# A nanobody against a SpoVT/AbrB family transcription regulator

The target was a SpoVT/AbrB family transcription regulator.

Target sequence: MEESNMAEEVLLRFHAKISSGGRITLPETSRKYLKLKNGDFVKIRVKKVKFDESKLTIRRISEAVVYGKVASRGQITIPKHIMQALGLREGDIVEVDLLEFSYAPS

Starting nanobody, numbered sequentially rather than by an antibody scheme: QVQLQESGGGLVQAGGSLRLSCATSTHLSLLLYMAWFRQAPGKEREFVAVLSVVFGATDYANSVKNRFTISRDNAKNTVYLQMNSLKPEDTAVYYCAASLDNTDYANSNEYGNWGQGTQVTVSS

Predicted structure:
């Protein structure tokens, strides 16, 4: 028995358009399911993708891990240096993996 | 888990129209594809239409091109199939399906999330 790949578990995967300030929104249904609220912490993987119109598939170009704090209405900020490293800008669609989360102390 | 619920099926005369709906239990941004398949008695389930939910691209089976249109309403987490110029050979149970990742979108075996189906019957 060999261990072929130690891929980190993805709790959920979604696509989001980057809004002003490098923000993406965790979908409301997902926040309700996971009981995530303003102030909680997340570890996400942000992926630059390109769409292949011939096969209707996405091609994953590059990625980075972001540790973020959930803001009002489920917004998470992608740091400027990550935006620059991946070549992302406002209006781009990214694929996001939620890898971990934790509730803020009360 | 993604739960899918079709509605809008029924009996219609040839040349008529119907709009099918597929409501999802989750936000559409979690889905890469929403597709419609159909199965007539004694036949295999066949591809009808697909929407790349995030990117908006579509594809259709040749038999339904220019007659059927797939669309969505993000606020309602719902995908639609508008069926115009219906023919008796369109009679089938119509299923919606969803996939969260890349797949051969026309291959029903590659979808893990299905609705229960809605009957469409087109009389001559």
């Amino acid at each position: 028995m060999e261990e072929s790949n130690m891929a980190e578990e993805v709790l959920l995967r979604f696509h989001a358009k980057i809004s002003s300030g490098g923000r993406i929104t965790l979908p409301e249904t997902s926040r309700k399911y996971l009981k995530l609220k303003n102030g909680d912490f997340v570890k996400i993987r942000v992926k630059k993708v390109k769409f292949d119109e011939s096969k209707l598939t996405i091609r994953r170009i590059s990625e980075a891990v972001v540790y973020g704090k959930v803001a009002s209405r489920g917004q998470i900020t992608i740091p400027k240096h990550i935006m620059q490293a991946l070549g992302l800008r406002e209006g781009d669609i990214v694929e996001v993996d939620l890898l971990e989360f934790s509730y803020a102390p009360s | 888990q993604v739960q899918l619920q079709e509605s809008g099926g029924g009996l219609v005369q040839a040349g008529g129209s119907l709009r099918l709906s597929c409501a999802t239990s989750t936000h559409l941004s979690l889905l890469l594809y929403m597709a419609w398949f159909r199965q007539a008695p004694g036949k295999e389930r066949e591809f009808v239409a697909v929407l790349s939910v995030v990117f908006g691209a579509t594809d259709y089976a040749n038999s339904v091109k220019n007659r059927f249109t797939i669309s969505r309403d993000n606020a309602k987490n719902t995908v639609y199939l508008q069926m115009n110029s219906l023919k008796p050979e369109d009679t089938a149970v119509y299923y919606c399906a969803a996939s969260l990742d890349n797949t051969d979108y026309a291959n029903s075996n590659e979808y893990g999330n299905w609705g229960q189906g809605t009957q469409v019957t087109v009389s001559s």

All structures and outcomes here came from computational prediction, and none was measured in an assay.

## Serine 29 to leucine, aspartate 101 to asparagine

Upon changing the binder's serine 29 to leucine and aspartate 101 to asparagine, the complex was predicted to form far less readily than with the starting design, which remained the reference. Ser29 in CDR1 had shared a backbone hydrogen bond with target His15, and Asp101 in CDR3 had formed salt bridges with target Arg13 and Arg60. The variant had no reliable pose. Added bulk or lost charge could have been responsible.

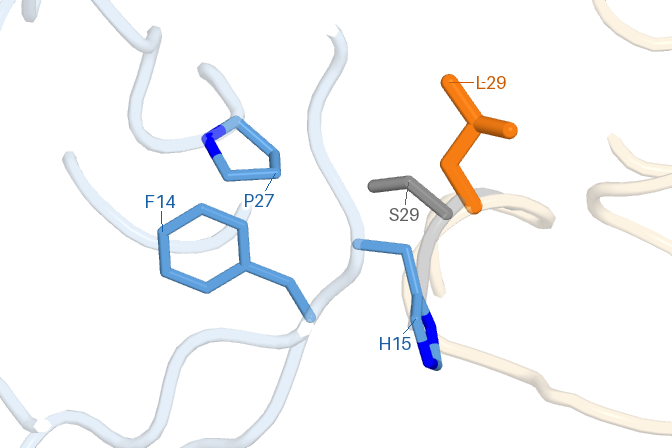
Serine 29 to leucine near target Phe14, His15 and Pro27, with the old side chain gray, the new one orange and target residues blue. Here and below, any dashes link polar atoms that lie close in one sampled model; a bond that most other predictions lack is treated as absent in the text.

## Serine 52 to glycine, aspartate 101 to valine

Glycine at 52 and valine at 101 rendered the modelled binder less sticky than the reference. Ser52 in CDR2 had rested against target Phe51, whereas neither new residue kept a steady contact. Binder Val54 also lost target Ile93. Valine could not pair with the arginines, a likely cost, though the changes were not separated.

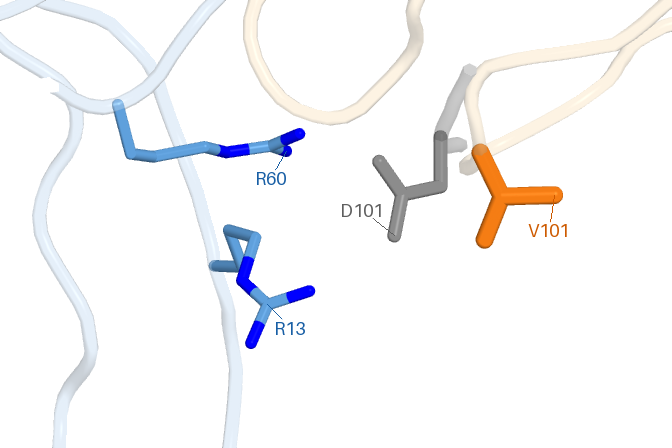
Aspartate 101 to valine, with target Arg13 and Arg60.

## Serine 29 to tyrosine, tyrosine 33 to phenylalanine, valine 54 to isoleucine

Carrying tyrosine at 29, phenylalanine at 33 and isoleucine at 54, the predicted complex appeared far less stable than the reference. Tyr33 in CDR1 had lain against target Leu56 and hydrogen-bonded to its backbone, while Val54 in CDR2 had touched target His15 and Ile93. The variant removed the Tyr33 hydroxyl and enlarged the other two residues, but without a trustworthy pose the blame could not be assigned.

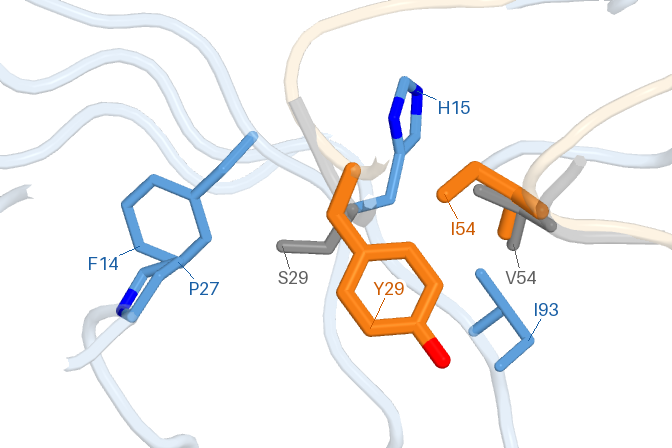
Serine 29 to tyrosine and valine 54 to isoleucine, with target Phe14, His15, Pro27 and Ile93.

## Serine 29 to glycine

Bearing serine 29 to glycine alone, the binder was predicted to bind far less strongly. The backbone bond to target His15 disappeared, Gly29 only grazed target Phe14, and the pose shifted. Glycine can make the same backbone bond, so its flexibility may have unsettled the loop. With larger residues also faring poorly, serine seemed to suit the local geometry.

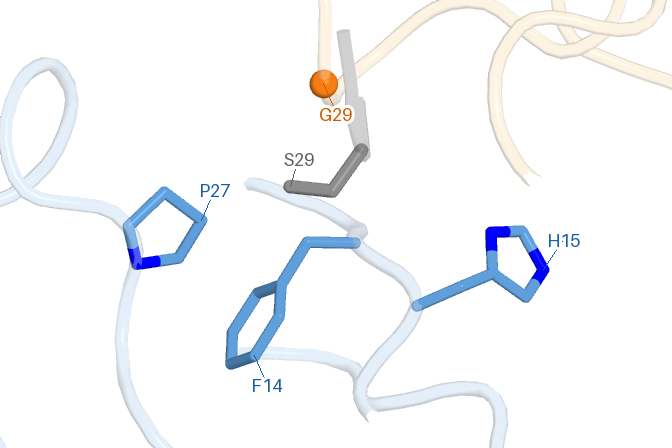
Serine 29 to glycine, with target Phe14, His15 and Pro27.

## Leucine 30 to asparagine, leucine 100 to serine, threonine 103 to isoleucine

With asparagine at 30, serine at 100 and isoleucine at 103, the complex was expected to form less readily. Leu30 in CDR1 had packed against target Phe14 and Pro27, which the polar Asn30 merely brushed. In CDR3, Ser100 gained a faint contact with target Arg13, Ile103 lost one with target Thr57, and Asp101 lost its salt bridge to target Arg60. Weaker nonpolar packing and weaker charge pairing may both have contributed.

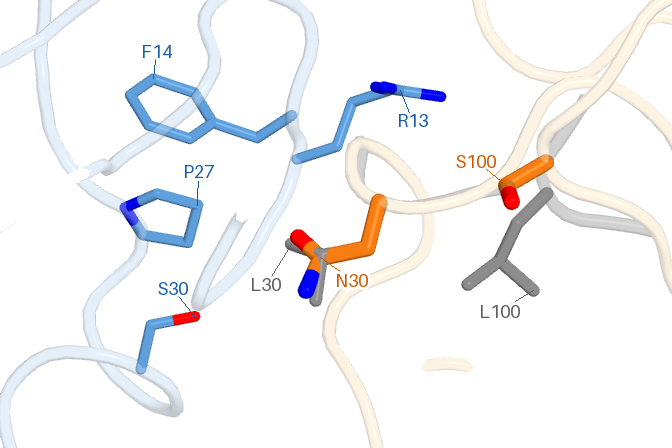
Leucine 30 to asparagine and leucine 100 to serine, with target Arg13, Phe14, Pro27 and Ser30.

## Serine 52 to alanine

Serine 52 to alanine left the modelled binder about as sticky as the reference and was not retained. Alanine met target Phe51 as serine had, suggesting that the hydroxyl was dispensable. Elsewhere, binder Phe55 gained target His15, while binder Tyr105 lost target Lys55.

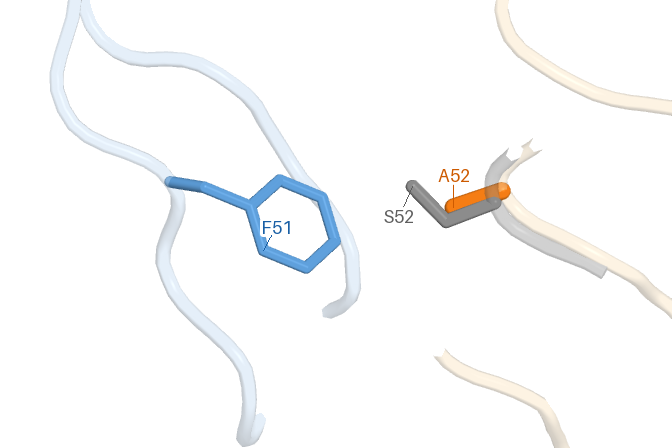
Serine 52 to alanine, with target Phe51.

## Threonine 26 to aspartate, tyrosine 105 to aspartate

Carrying aspartate at both 26 and 105, the computed complex appeared much less stable, and its pose was uncertain. Thr26 in CDR1 had only skimmed target Thr29, but Tyr105 in CDR3 had packed against target Lys55 and Leu56. Losing that ring seemed the likelier cause, since a short carboxylate offers little nonpolar surface, although neither change was isolated.

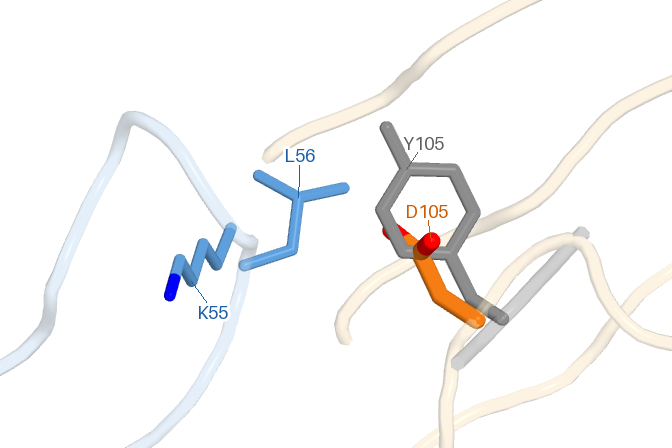
Tyrosine 105 to aspartate, laid onto the earlier design's pose, with target Lys55 and Leu56.

## Leucine 30 to tyrosine, threonine 103 to alanine

Bearing tyrosine at 30 and alanine at 103, the binder was predicted to bind much less strongly. Tyr30 kept leucine's contacts with target Phe14 and Pro27 and added hydrogen bonds to the target's helical Thr29 and Ser30. Ala103, like threonine, scarcely reached target Thr57. The pose shifted, however, so the ring may have been accommodated at the expense of the overall fit.

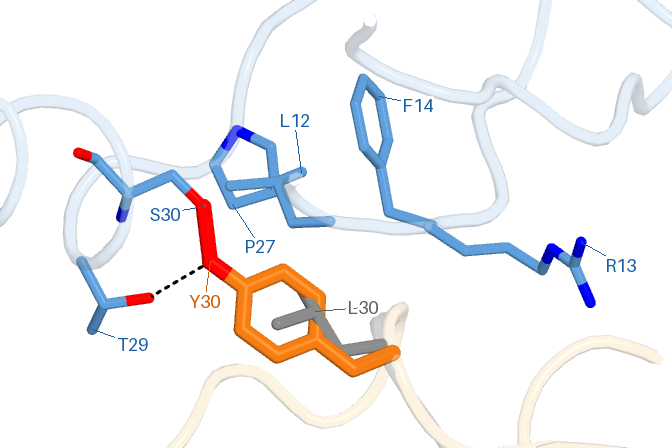
Leucine 30 to tyrosine, with target Leu12, Arg13, Phe14, Pro27, Thr29 and Ser30.

## Tyrosine 33 to phenylalanine, asparagine 102 to lysine, tyrosine 105 to phenylalanine

With phenylalanine at 33 and 105 and lysine at 102, the complex was predicted to form far less readily, and no dependable pose emerged. Asn102 in CDR3 had lain against target Thr57 and hydrogen-bonded to the backbone of target Ile58. Replacing its compact amide with a long cation, while removing both tyrosine hydroxyls, may have disturbed recognition of the target's stretch from Lys55 to Ile58.

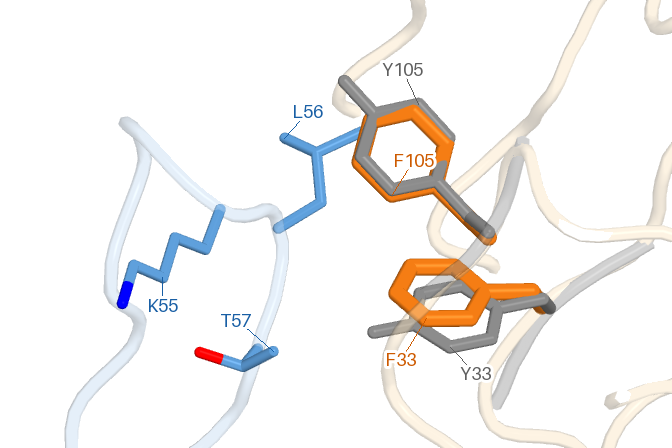
Tyrosine 33 and tyrosine 105 to phenylalanine, laid onto the earlier design's pose, with target Lys55, Leu56 and Thr57.

## Leucine 30 to valine, valine 53 to threonine

Valine at 30 and threonine at 53 rendered the modelled binder stickier, and this variant became the reference. Val30 packed against target Leu12 instead of Phe14 and Pro27. Position 53 in CDR2 had no steady target contact before or after. A compact nonpolar residue at 30 may have seated CDR1 better, but an indirect effect of Thr53 could not be excluded.

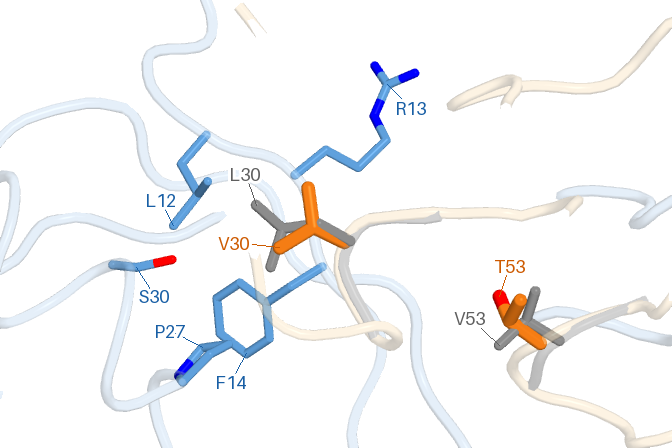
Leucine 30 to valine and valine 53 to threonine, with target Leu12, Arg13, Phe14, Pro27 and Ser30.

## Threonine 26 to leucine, valine 30 to tryptophan, aspartate 101 to glutamate

Carrying leucine at 26, tryptophan at 30 and glutamate at 101, the predicted complex appeared far less stable than the new reference. Trp30 kept target Leu12 and added packing and a hydrogen bond with target Ser30. However, Leu26 lost the light touch on target Thr29, and binder His27 lost its backbone hydrogen bond to that residue. Glu101 paired with target Arg13 but not Arg60, hinting that length mattered as well as charge.

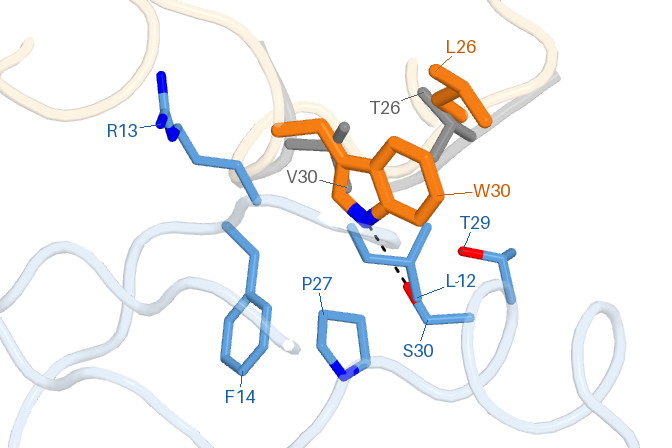
Valine 30 to tryptophan and threonine 26 to leucine, with target Leu12, Arg13, Phe14, Pro27, Thr29 and Ser30.

## Tyrosine 33 to aspartate

Bearing tyrosine 33 to aspartate, the binder was expected to bind far less strongly and could not be placed with confidence. The ring that had covered target Leu56 gave way to a charged group, probably a poor neighbor for that nonpolar side chain.

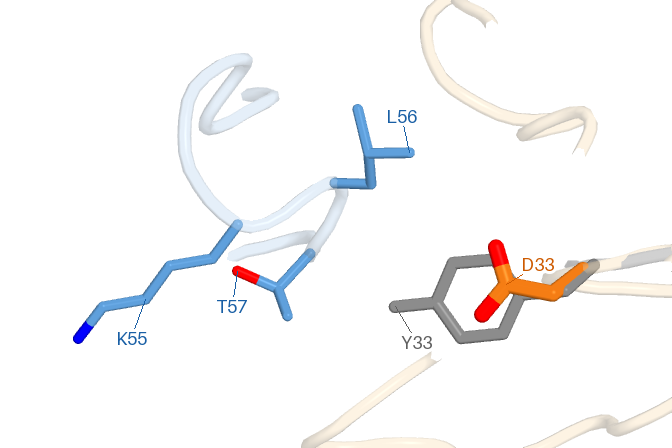
Tyrosine 33 to aspartate, laid onto the earlier design's pose, with target Lys55, Leu56 and Thr57.

## Tyrosine 33 to isoleucine

Upon changing tyrosine 33 to isoleucine, the complex was predicted to form more readily, and the variant became the reference. Ile33 gave up the hydrogen bond and only lightly touched target Leu56, but binder Val50 in CDR2 now packed against that leucine. The hydrogen bond was therefore dispensable. A smaller aliphatic residue may have let Leu56 settle against CDR2 in nonpolar surroundings, which neither charged aspartate nor bulky phenylalanine would offer in the same way.

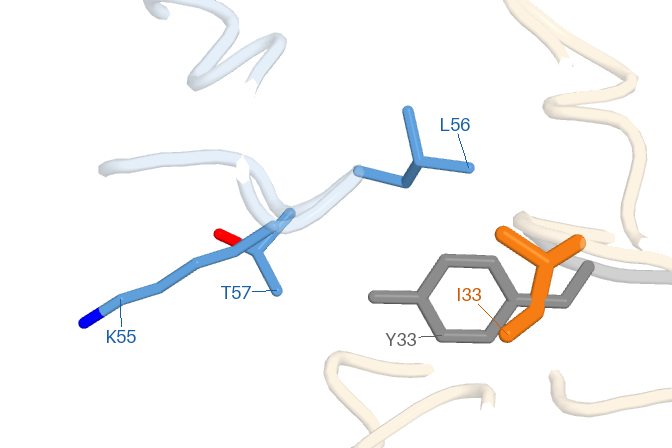
Tyrosine 33 to isoleucine, with target Lys55, Leu56 and Thr57.

## Valine 30 to phenylalanine, asparagine 109 to glycine

Phenylalanine at 30 and glycine at 109 made the modelled binder less sticky. Phe30 added target Phe14 and Pro27 to the contact with Leu12, while position 109 in CDR3 stayed without a steady partner. As in the tryptophan variant, binder His27 lost its backbone bond to target Thr29, suggesting that a ring at 30 displaced the neighboring loop.

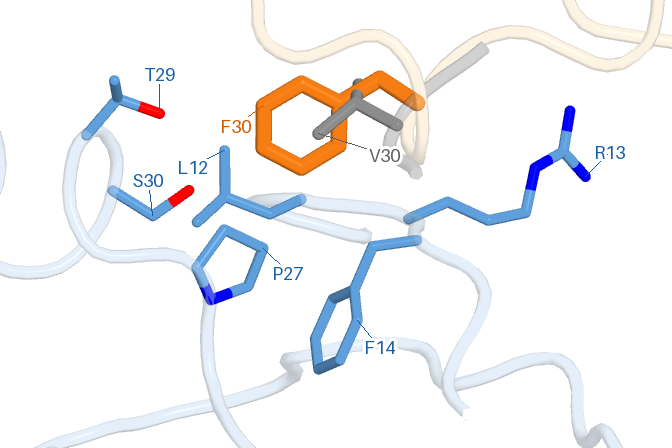
Valine 30 to phenylalanine, with target Leu12, Arg13, Phe14, Pro27, Thr29 and Ser30.

## Serine 108 to glutamate

Carrying serine 108 to glutamate, the computed complex appeared about as stable as the reference, which was kept. Neither residue at this CDR3 position made steady contact with the target, so the added charge apparently found no partner.

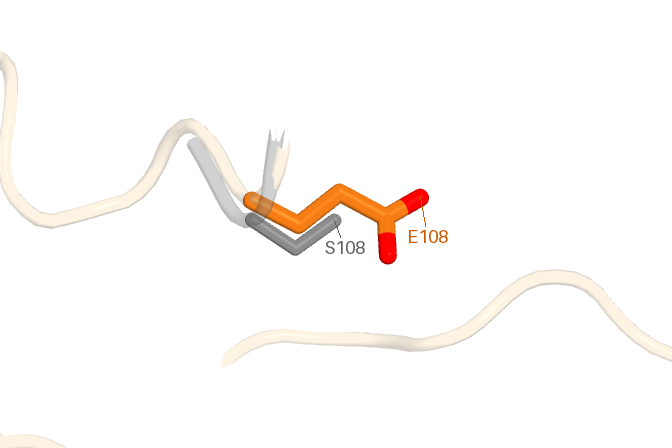
Serine 108 to glutamate, with no target residue close enough to be drawn.

## Serine 52 to alanine, alanine 106 to arginine, glycine 112 to aspartate

Bearing alanine at 52, arginine at 106 and aspartate at 112, the binder was predicted to bind more strongly, and all three changes entered the reference. Ala52 kept target Phe51, and binder Phe55 gained target His15 and Val49, although Ser29 lost its backbone bond to His15 in this model. Positions 106 and 112 in CDR3 had no lasting target contact before or after. Ala52 alone had been neutral in an earlier background, so the contacts did not reveal which change mattered.

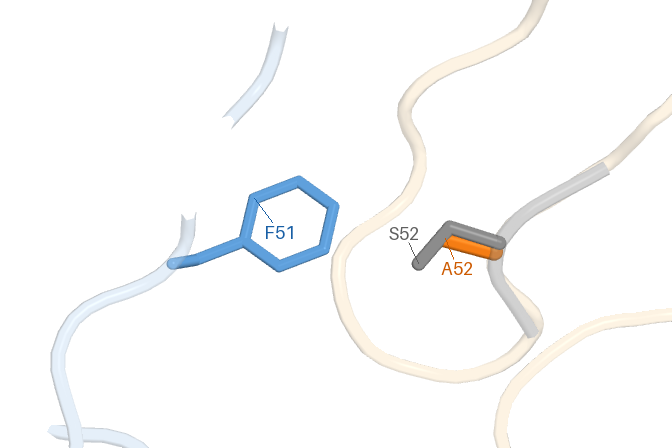
Serine 52 to alanine, with target Phe51.

## Threonine 26 to alanine

Upon changing threonine 26 to alanine, the complex was expected to form about as readily, and the reference stood. The marginal contact with target Thr29 vanished, suggesting that it had contributed little.

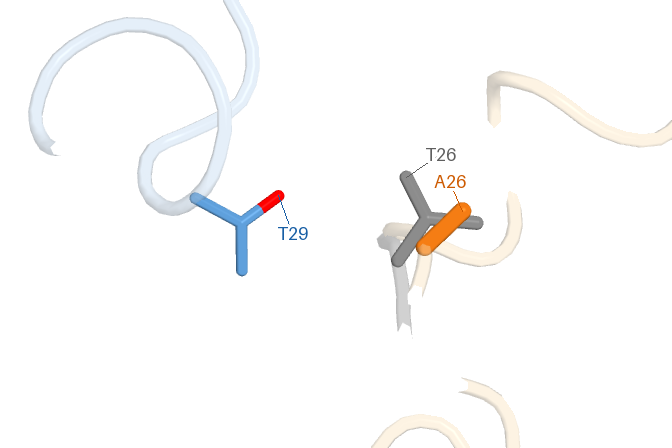
Threonine 26 to alanine, with target Thr29.

## Valine 30 to serine, leucine 32 to asparagine, alanine 57 to glycine

Serine at 30, asparagine at 32 and glycine at 57 rendered the modelled binder much less sticky. Val30 had made only light contacts in this reference, and its replacement hydrogen-bonded to the backbone of target Arg13. Asn32 in CDR1 met target Ile58 as leucine had, but with a polar group. Gly57 in CDR2 loosened alanine's contact with target Phe51. Binder Ser29 regained its bond to target His15, while binder Phe55 lost that histidine. The hydrogen bonds apparently could not compensate for the nonpolar surface removed.

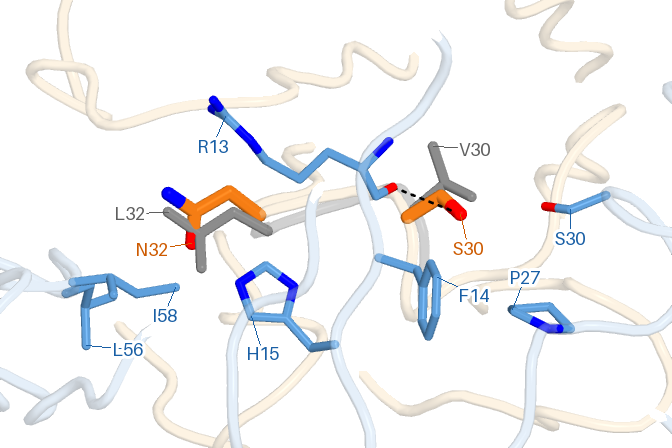
Valine 30 to serine and leucine 32 to asparagine, with target Arg13, Phe14, His15, Pro27, Ser30, Leu56 and Ile58.

## The final design

The best design carried Val30, Ile33, Ala52, Thr53, Arg106 and Asp112, and was predicted to bind far more strongly than the start. Its interface was modelled with confidence, and this final model did show the backbone bond between binder Ser29 and target His15.

Final sequence: QVQLQESGGGLVQAGGSLRLSCATSTHLSVLLIMAWFRQAPGKEREFVAVLATVFGATDYANSVKNRFTISRDNAKNTVYLQMNSLKPEDTAVYYCAASLDNTDYRNSNEYDNWGQGTQVTVSS

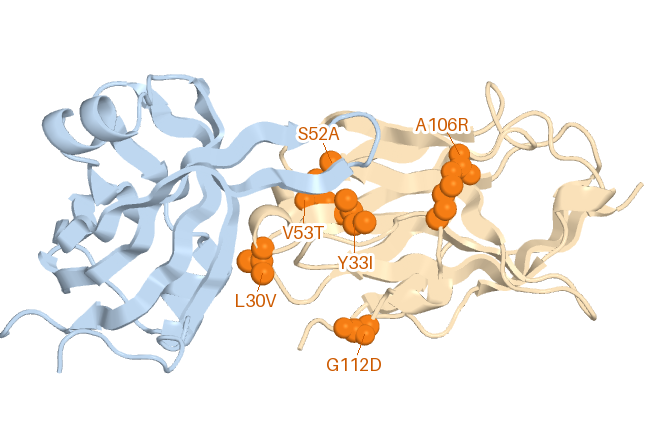
The whole final complex, with the target pale blue, the binder pale orange and side chains that differ from the start as orange spheres.

## What the predictions favored

The predictions favored nonpolar cover for the target's strands. Binder Phe55 reached target His15, Val49, Phe51, Ile58 and Ile93, flanked by Val54, with small alanines at 52 and 57 against Phe51. Binder Leu32 met target Ile58, and Val50 and Tyr105 met target Leu56. Beside that leucine, position 33 did best with isoleucine and poorly with aspartate.

Among polar residues, they favored keeping Asp101 between target Arg13 and Arg60, Asn102 on the backbone of target Ile58, Ser29 beside target His15, and His27 against target Pro27 and Thr29. Of these, only position 29 was changed on its own, and position 27 was never varied.

Position 30 did best with compact, nonpolar valine. Aromatic or polar residues there, and any replacement of Asp101 or Tyr105, appeared only in poorer variants, though always alongside other changes. Alanine at 26 and glutamate at 108 made little difference. Overall, the predictions argued against adding bulk or hydrogen bonds at the expense of the existing fit.